Designing a minibinder against the ferritin-like protein YciE

The target is the ferritin-like metal-binding protein YciE from Pseudochrobactrum asaccharolyticum.

Target sequence: MKTLADIFKHSLKEMYYAENMLVPALRRIADAATNDQLKVVIEEHIEETTEHIELLRRIFPLIGTIADGEKCLAIEGLIEQADVLFKDASEVALNAGLLAACQSIEHYEISRYGTLREWARILGYEEAHSVLTRILDEERAANSKLTNLAIRTINML

Starting minibinder sequence: SEEVWRQAARIAAQIYTVMAAYPPDDPAGIRRVQELMQRLSDLLKNAPPSLKLKVLALFYEVLAEYPDDPEIARIFEEFIRNS

A model of the two together, with the target as the first chain:
Amino acid sequence: MKTLADIFKHSLKEMYYAENMLVPALRRIADAATNDQLKVVIEEHIEETTEHIELLRRIFPLIGTIADGEKCLAIEGLIEQADVLFKDASEVALNAGLLAACQSIEHYEISRYGTLREWARILGYEEAHSVLTRILDEERAANSKLTNLAIRTINML
Amino acid sequence: SEEVWRQAARIAAQIYTVMAAYPPDDPAGIRRVQELMQRLSDLLKNAPPSLKLKVLALFYEVLAEYPDDPEIARIFEEFIRNS
């Protein structure tokens, strides 16, 4: 891995892997949550994540590579953290923990897509930059929904 | 090995969790990230280059989150030198 373009391609493949891993993981989190508002927010985000997979698939040919995915270290750890909560948390602790796990995942995605969007700009990949900006904005909105939910309902119970 | 991979994944997830839970100027969050970053660097001392590259990307993101912290910069430079 020698150039910014090589890192960009590798990191996009990691995000493609991560988004594909997140769809079933978010489904498990939504099913485990007992707070209805949290379920709805997560279910809406599953739909967004599914769309992000398709948007990423469109980027890869534009930058001269394929959508084959690269194992993502951090997402595997984040999903494992969430899965542990299903075993032992009380109902109140469960919803708060699952919300926090989702926010950790969103922080990861915001950080990664923010970096990728900037690299796309530097590398002159205008269409990739536009797609990555859209994905980043949607991840920020999803995190804002989780934060608002935490302040108003789950963490106050 | 798979054990090293899983331990690295857990530490990486803990770093993102701390960054999500604490403002970037909170000294407690910064200290926790420093400790986790050092632990991850130590774990990977003899790891395959492919795993080190994944952690390098993470460490670039940590530097972006804490651009003025000299200890984070020192850990990053040490990791680069050993990679």

All structures and binding effects described here are model predictions, so experiments might tell a different story.

The first mutant has methionine in place of Tyr16, a residue on the binder's first helix that rests against the target's Ala74 and Tyr108. Predicted affinity falls, and the starting design remains the running best. The model cannot place this mutant reliably, so there are no new contacts to read. A flexible chain is probably a poor substitute for a broad, rigid ring here.

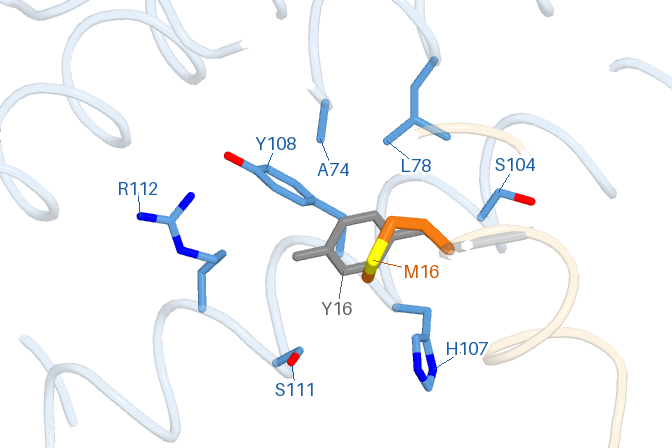
Methionine (orange) in place of binder Tyr16 (gray), overlaid on the earlier pose, with target residues in blue, including Ala74, His107 and Tyr108. Dashes in these pictures mark polar contacts in a single prediction; some don't hold up in repeat predictions, and the text doesn't count them.

Next comes tyrosine in place of Leu51, on the binder's third helix, where the leucine lies against target Leu73. The predicted effect is negative, and no dependable binding arrangement emerges. Binder Trp5, Ala8 and Ala9 also gather around Leu73, so a larger ring with a polar tip may be hard to accommodate.

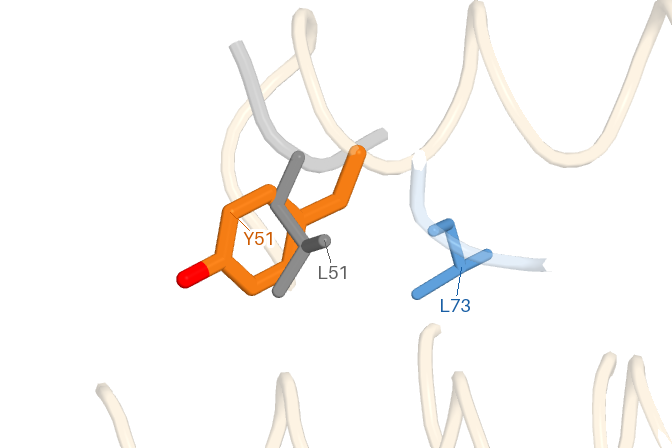
Tyrosine in place of binder Leu51, beside target Leu73.

Another mutant puts aspartate in place of Ala9, one of those first-helix residues touching target Leu73. Predicted affinity falls, with the binder's position left uncertain. Pressing a charged group against a leucine would strip away its water without offering a partner, and the target's nearby Glu76 could add repulsion.

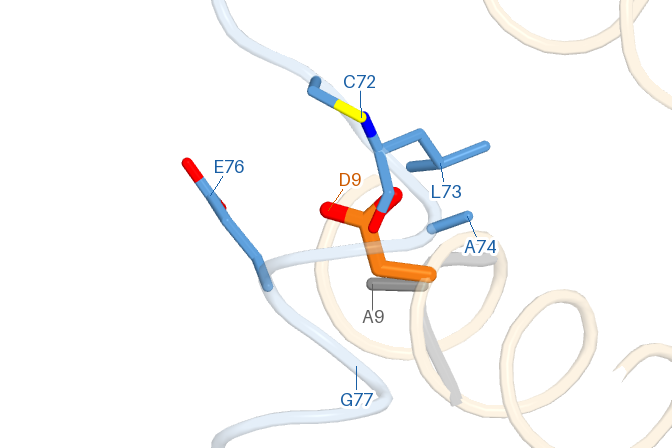
Aspartate in place of binder Ala9, overlaid on the earlier pose near target Leu73, Ala74 and Glu76.

Farther along the first helix, binder Met19 leans on the target's His107. With histidine in place of Met19, the predicted effect is negative and the model finds no convincing complex. Methionine can mold itself to the face of a ring, which the stiffer, more polar histidine may be unable to do.

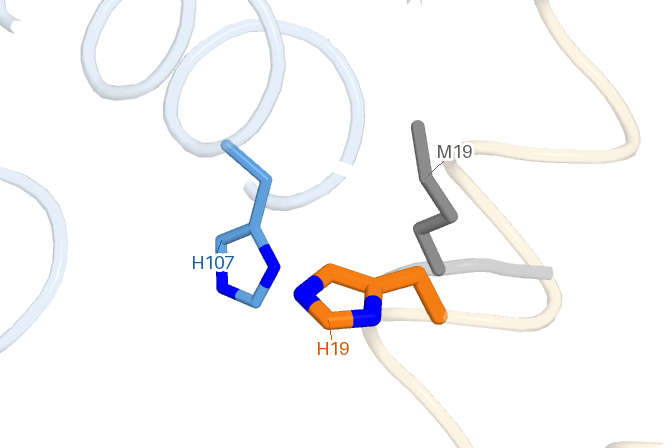
Histidine in place of binder Met19, beside target His107.

The neighboring binder residue, Ala20, also touches target His107. Glutamine in place of Ala20 makes predicted affinity fall, and the docking is too uncertain to interpret. An alanine in direct contact often marks a close approach between two proteins, so the longer, polar side chain may lack room.

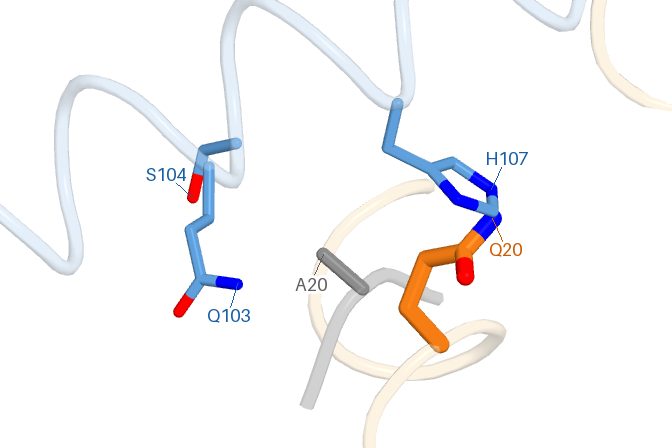
Glutamine in place of binder Ala20, overlaid on the earlier pose near target Gln103, Ser104 and His107.

The next mutant has lysine in place of Ala8, which contacts target Leu73. Predicted affinity is essentially unchanged, and the replacement is not kept. Lysine still touches Leu73, plausibly through its hydrocarbon stem while its charge stays in water. Elsewhere, binder Leu53 gains contact with target His10, binder Leu51 leaves Leu73, and binder Lys54 loses its salt bridge to target Glu14. Contacts can evidently shuffle without a net predicted benefit.

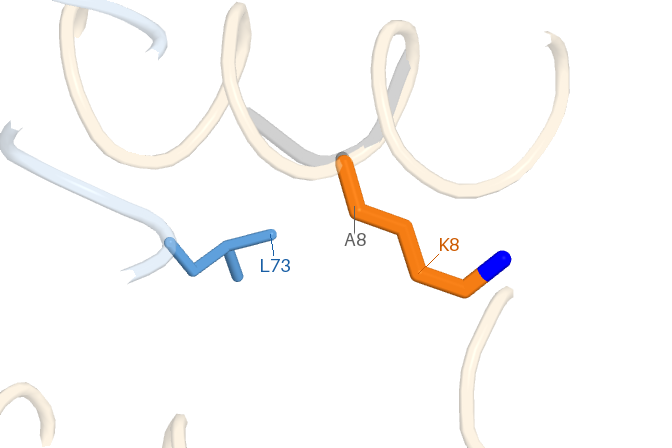
Lysine in place of binder Ala8, beside target Leu73.

Binder Ala13, on the first helix, sits against the target's Gly77, Leu78 and Gln81. For phenylalanine in place of Ala13, the predicted effect is negative, and no trustworthy placement is found. Glycine has no side chain and lets a neighboring helix come very close, so a bulky ring here would probably push the helices apart.

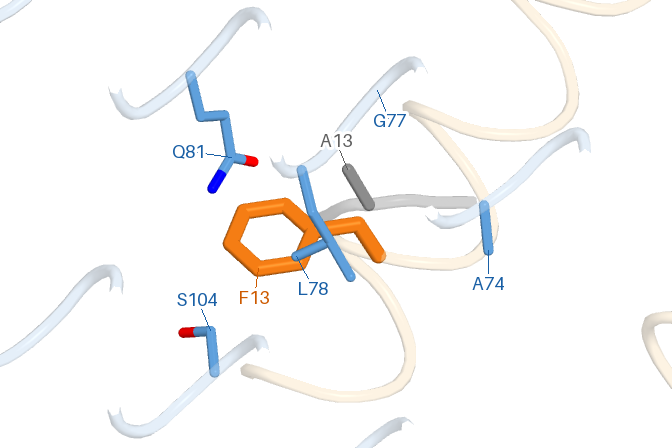
Phenylalanine in place of binder Ala13, overlaid on the earlier pose near target Gly77, Leu78 and Gln81.

Back on the binder's third helix, isoleucine goes in place of Ala57, which has no consistent contact with the target. Predicted affinity rises sharply, and this mutant becomes the running best. Ile57 brushes the target's Ile7, His10, Ser11, Glu14 and Arg112, while binder Glu61 shifts its hydrogen bond from target Ser111 to Thr115. The larger hydrophobic side chain may fill a gap that alanine leaves open, although such light contacts do not fully explain so large a gain.

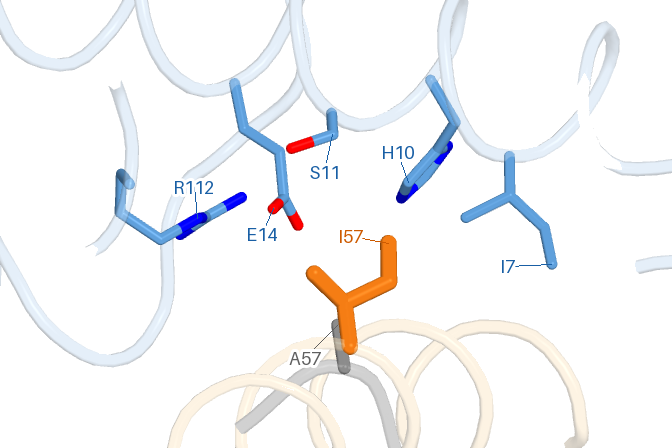
Isoleucine in place of binder Ala57, among target Ile7, His10, Ser11, Glu14 and Arg112.

Working from the Ile57 design, the next mutant has arginine in place of Trp5. This first-helix tryptophan lies across the target's Lys71, Leu73 and Glu76 and hydrogen-bonds to Glu76. Predicted affinity falls. Arginine forms a salt bridge with Glu76 but gives up the packing, which suggests that an exposed charge pair is worth less here than the surface tryptophan covers.

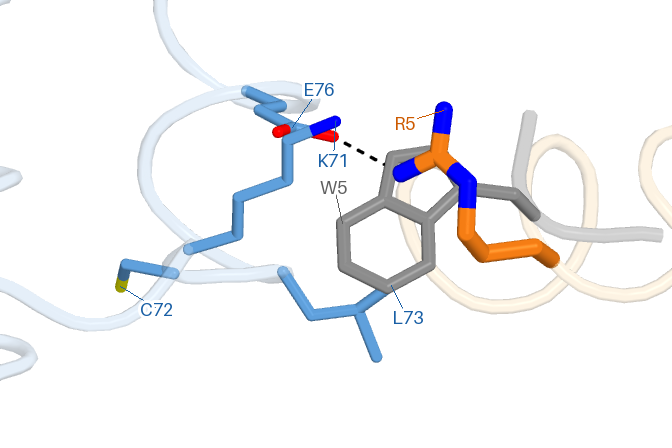
Arginine in place of binder Trp5, near target Lys71, Leu73 and Glu76.

Lys54, on the binder's third helix, forms salt bridges with target Glu14 and Glu70 and a hydrogen bond to the backbone of target Lys71. With serine in place of Lys54, the predicted effect is strongly negative. Serine manages only a hydrogen bond to Glu14. The hydrogen bonds from binder Trp5 to target Glu76 and from binder Thr17 to target Ser104 also disappear, as does the contact of binder Leu53 with target Met1. This acidic patch appears to need lysine's reach and positive charge.

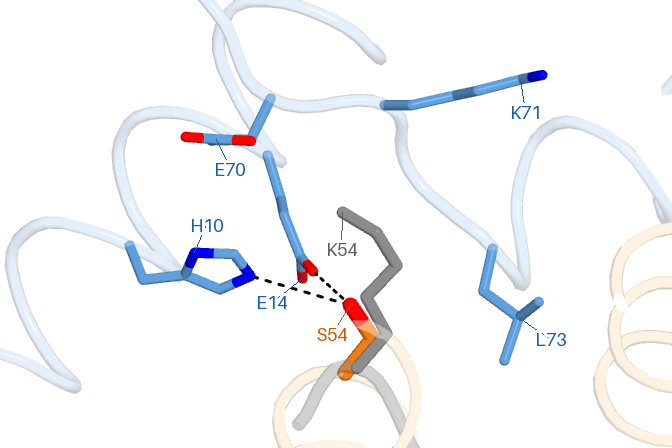
Serine in place of binder Lys54, near target Glu14, Glu70 and Lys71.

Tyrosine in place of Trp5 returns to the binder residue that covers target Lys71, Leu73 and Glu76. Here predicted affinity falls. Tyrosine keeps the packing against Leu73 and Glu76, and even a hydrogen bond to Glu76, but it no longer reaches Lys71. Both replacements at this position lose that contact, so the breadth of tryptophan's double ring probably matters.

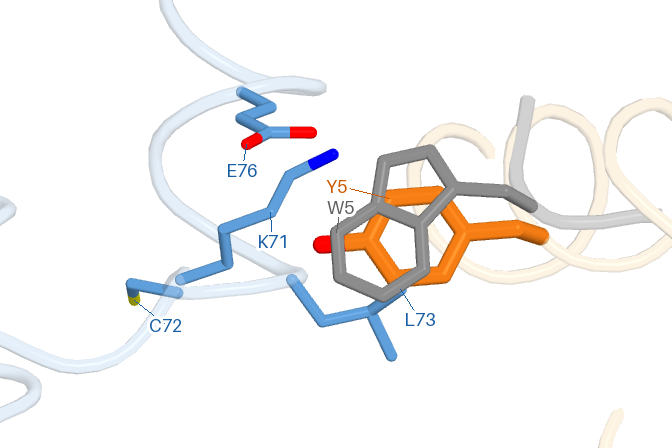
Tyrosine in place of binder Trp5, near target Lys71, Leu73 and Glu76.

The following mutant has serine in place of Thr17, a first-helix residue that hydrogen-bonds to the target's Gln81 and Ser104. The predicted effect is positive, and Ser17 joins Ile57 in the running best. Both hydrogen bonds survive, and binder Tyr16 gains contact with target His107. Serine keeps threonine's hydroxyl but lacks its methyl group, which may let the helix settle more comfortably against the target.

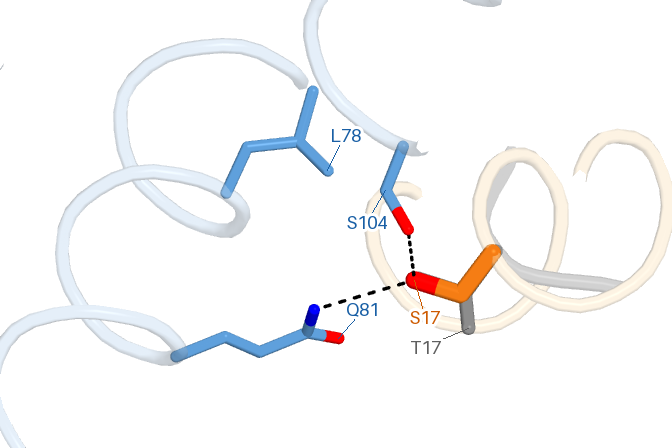
Serine in place of binder Thr17, near target Leu78, Gln81 and Ser104.

Serine in place of Lys54 is now tried on this updated binder, where the lysine pairs with target Glu14 and hydrogen-bonds to the backbone of target Lys71. Predicted affinity falls steeply. Again serine retains only a hydrogen bond to Glu14. Binder Trp5 picks up target Cys72 and binder Ile57 picks up target Ser11, while binder Tyr16 loses target His107. A large loss in both backgrounds strengthens the case for a long, positive side chain here.

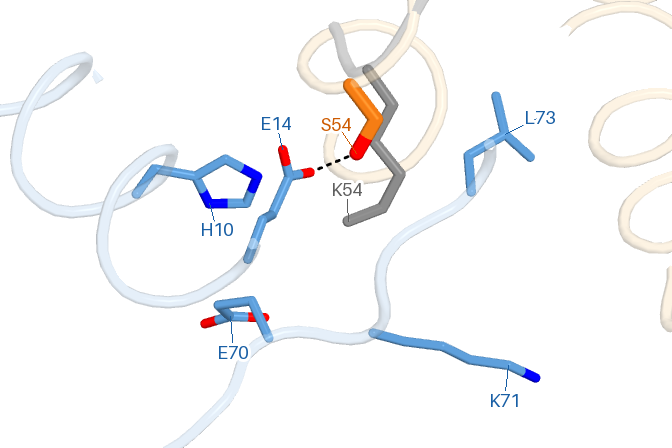
Serine in place of binder Lys54, with target His10, Glu14, Glu70 and Lys71.

Next is tryptophan in place of Ala13, the binder residue facing target Gly77, Leu78 and Gln81. The predicted effect is heavily negative, and the model settles on no reliable complex. As with phenylalanine, the likeliest reason is that an aromatic ring cannot fit where the helices approach so closely.

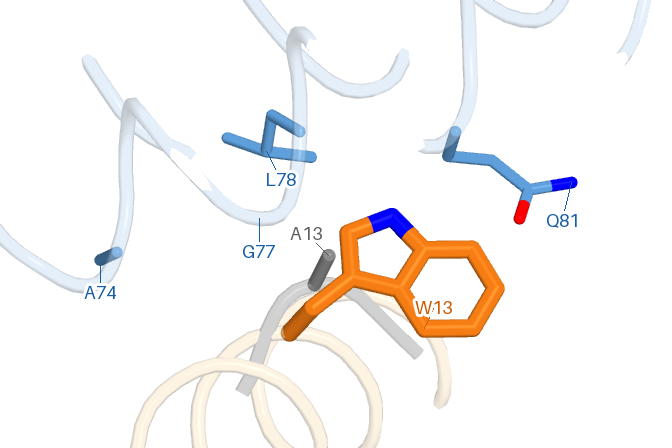
Tryptophan in place of binder Ala13, near target Ala74, Gly77, Leu78 and Gln81.

Glu65, on the binder's third helix, only grazes the target's His107. With aspartate in place of Glu65, predicted affinity falls a long way. Aspartate actually gains a hydrogen bond to His107, so the contacts do not explain the result. One possibility is that a charge held so near the backbone sits poorly against the target; aspartate also favors helices less than glutamate does.

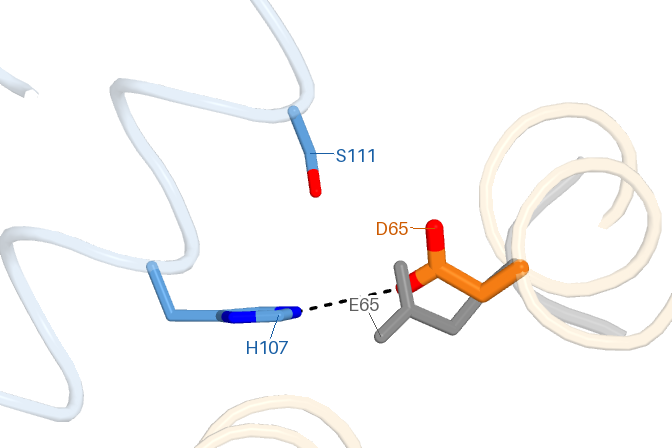
Aspartate in place of binder Glu65, near target His107 and Ser111.

Another mutant has tyrosine in place of Gln14, a residue of the binder's first helix in marginal contact with target Gln81. The predicted effect is negative. Tyrosine's contact with Gln81 is just as faint, so the ring finds no new surface to cover, but the contacts give no clear reason for the loss.

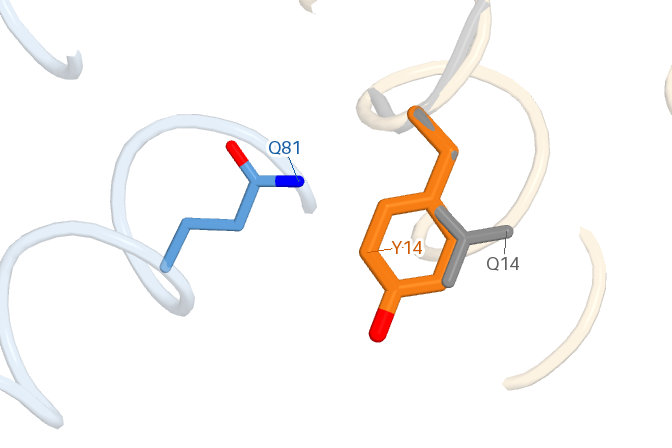
Tyrosine in place of binder Gln14, beside target Gln81.

Binder Glu61, on the third helix, nestles against target Ser111 and Arg112, forming a salt bridge with Arg112 and a hydrogen bond with target Thr115. Phenylalanine in place of Glu61 makes predicted affinity fall sharply. The ring rests on the target's Arg112, Thr115 and Trp119 but can make neither polar interaction. Binder Ile57 also loses target Ile7 and binder Tyr60 loses Thr115, although binder Lys54 regains its salt bridge to target Glu70. Hydrophobic bulk seems unable to stand in for a charge partner to Arg112, and it may displace its neighbors.

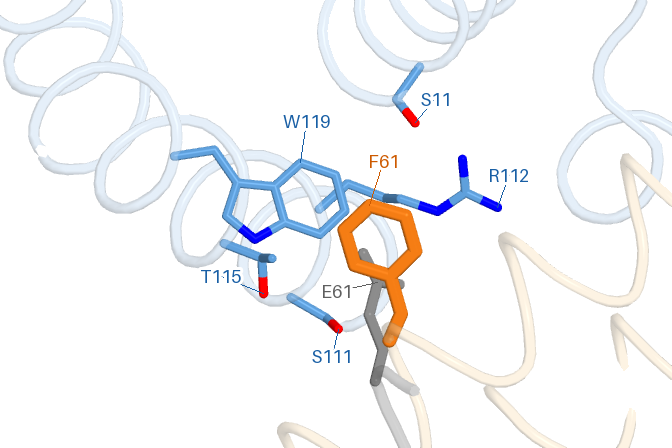
Phenylalanine in place of binder Glu61, near target Ser111, Arg112, Thr115 and Trp119.

The next mutant puts tyrosine in place of Glu65, the binder residue that lightly touches target His107. Predicted affinity rises, making this the running best. Tyr65 now packs against His107, while binder Tyr16 gives up its contact with that histidine. Binder Lys54 bridges to target Glu70, and the hydrogen bond of binder Glu61 moves from target Thr115 back to Ser111. Set beside the aspartate result, this suggests that an aromatic surface suits this side of His107 better than an acidic group does.

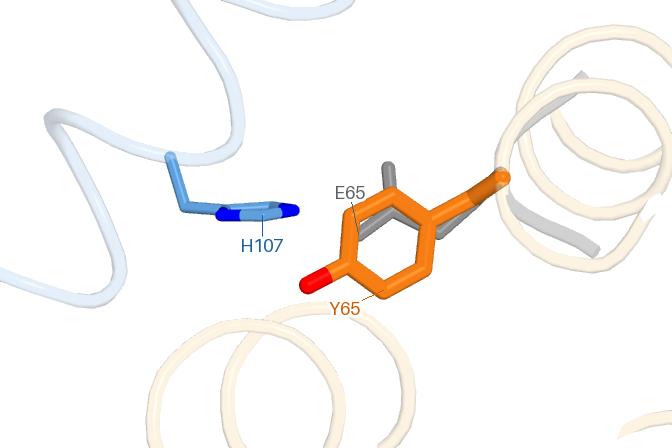
Tyrosine in place of binder Glu65, beside target His107.

On that design, arginine goes in place of Tyr16, the binder ring lying against target Ala74 and Tyr108. The predicted effect is strongly negative, and no credible binding arrangement is found. Like methionine, arginine lacks the aromatic ring this site seems to favor, and it would also bring a positive charge near target Arg112.

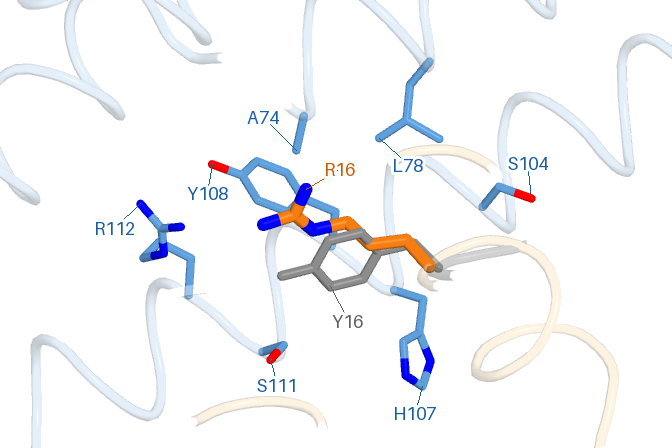
Arginine in place of binder Tyr16, overlaid on the earlier pose near target Ala74, Tyr108 and Arg112.

The best design overall carries isoleucine in place of Ala57, serine in place of Thr17 and tyrosine in place of Glu65. Its predicted affinity is far higher than that of the starting binder, and the model is confident about its interface.

Final sequence: SEEVWRQAARIAAQIYSVMAAYPPDDPAGIRRVQELMQRLSDLLKNAPPSLKLKVLILFYEVLAYYPDDPEIARIFEEFIRNS

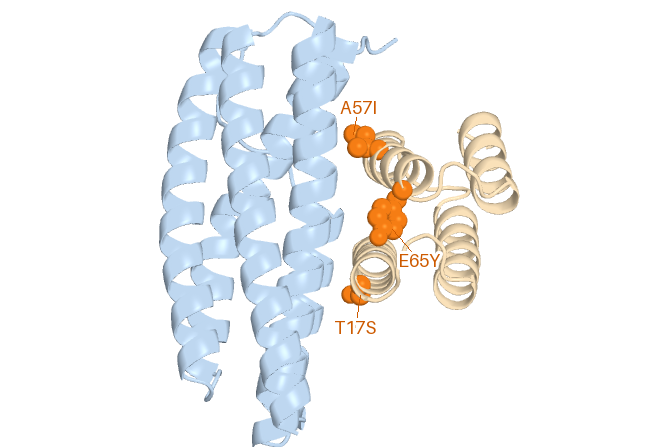
The whole final complex, with the target in pale blue, the binder in pale orange and the side chains that differ from the start as orange spheres.

For this target, the predictions favor a binder whose first helix combines well-placed rings with small side chains. Tryptophan at binder position 5 covers target Lys71, Leu73 and Glu76, and tyrosine at 16 lies on target Ala74 and Tyr108. Alanine is favored at binder positions 9, 13 and 20, while serine at 17 supplies a compact hydroxyl for target Gln81 and Ser104. Methionine at binder position 19 suits target His107, and position 8 tolerates either alanine or lysine.

On the binder's third helix, the predictions favor leucine at 51 against target Leu73, isoleucine at 57 against target Ile7, and tyrosine at 65 against target His107. They also favor complementary charges: lysine at binder position 54 for target Glu14 and Glu70, and glutamate at 61 for target Arg112. They argue against removing either charge, giving up the rings at binder positions 5 and 16, putting aspartate at 9 or 65, or adding bulk at 13, 14, 20 or 51.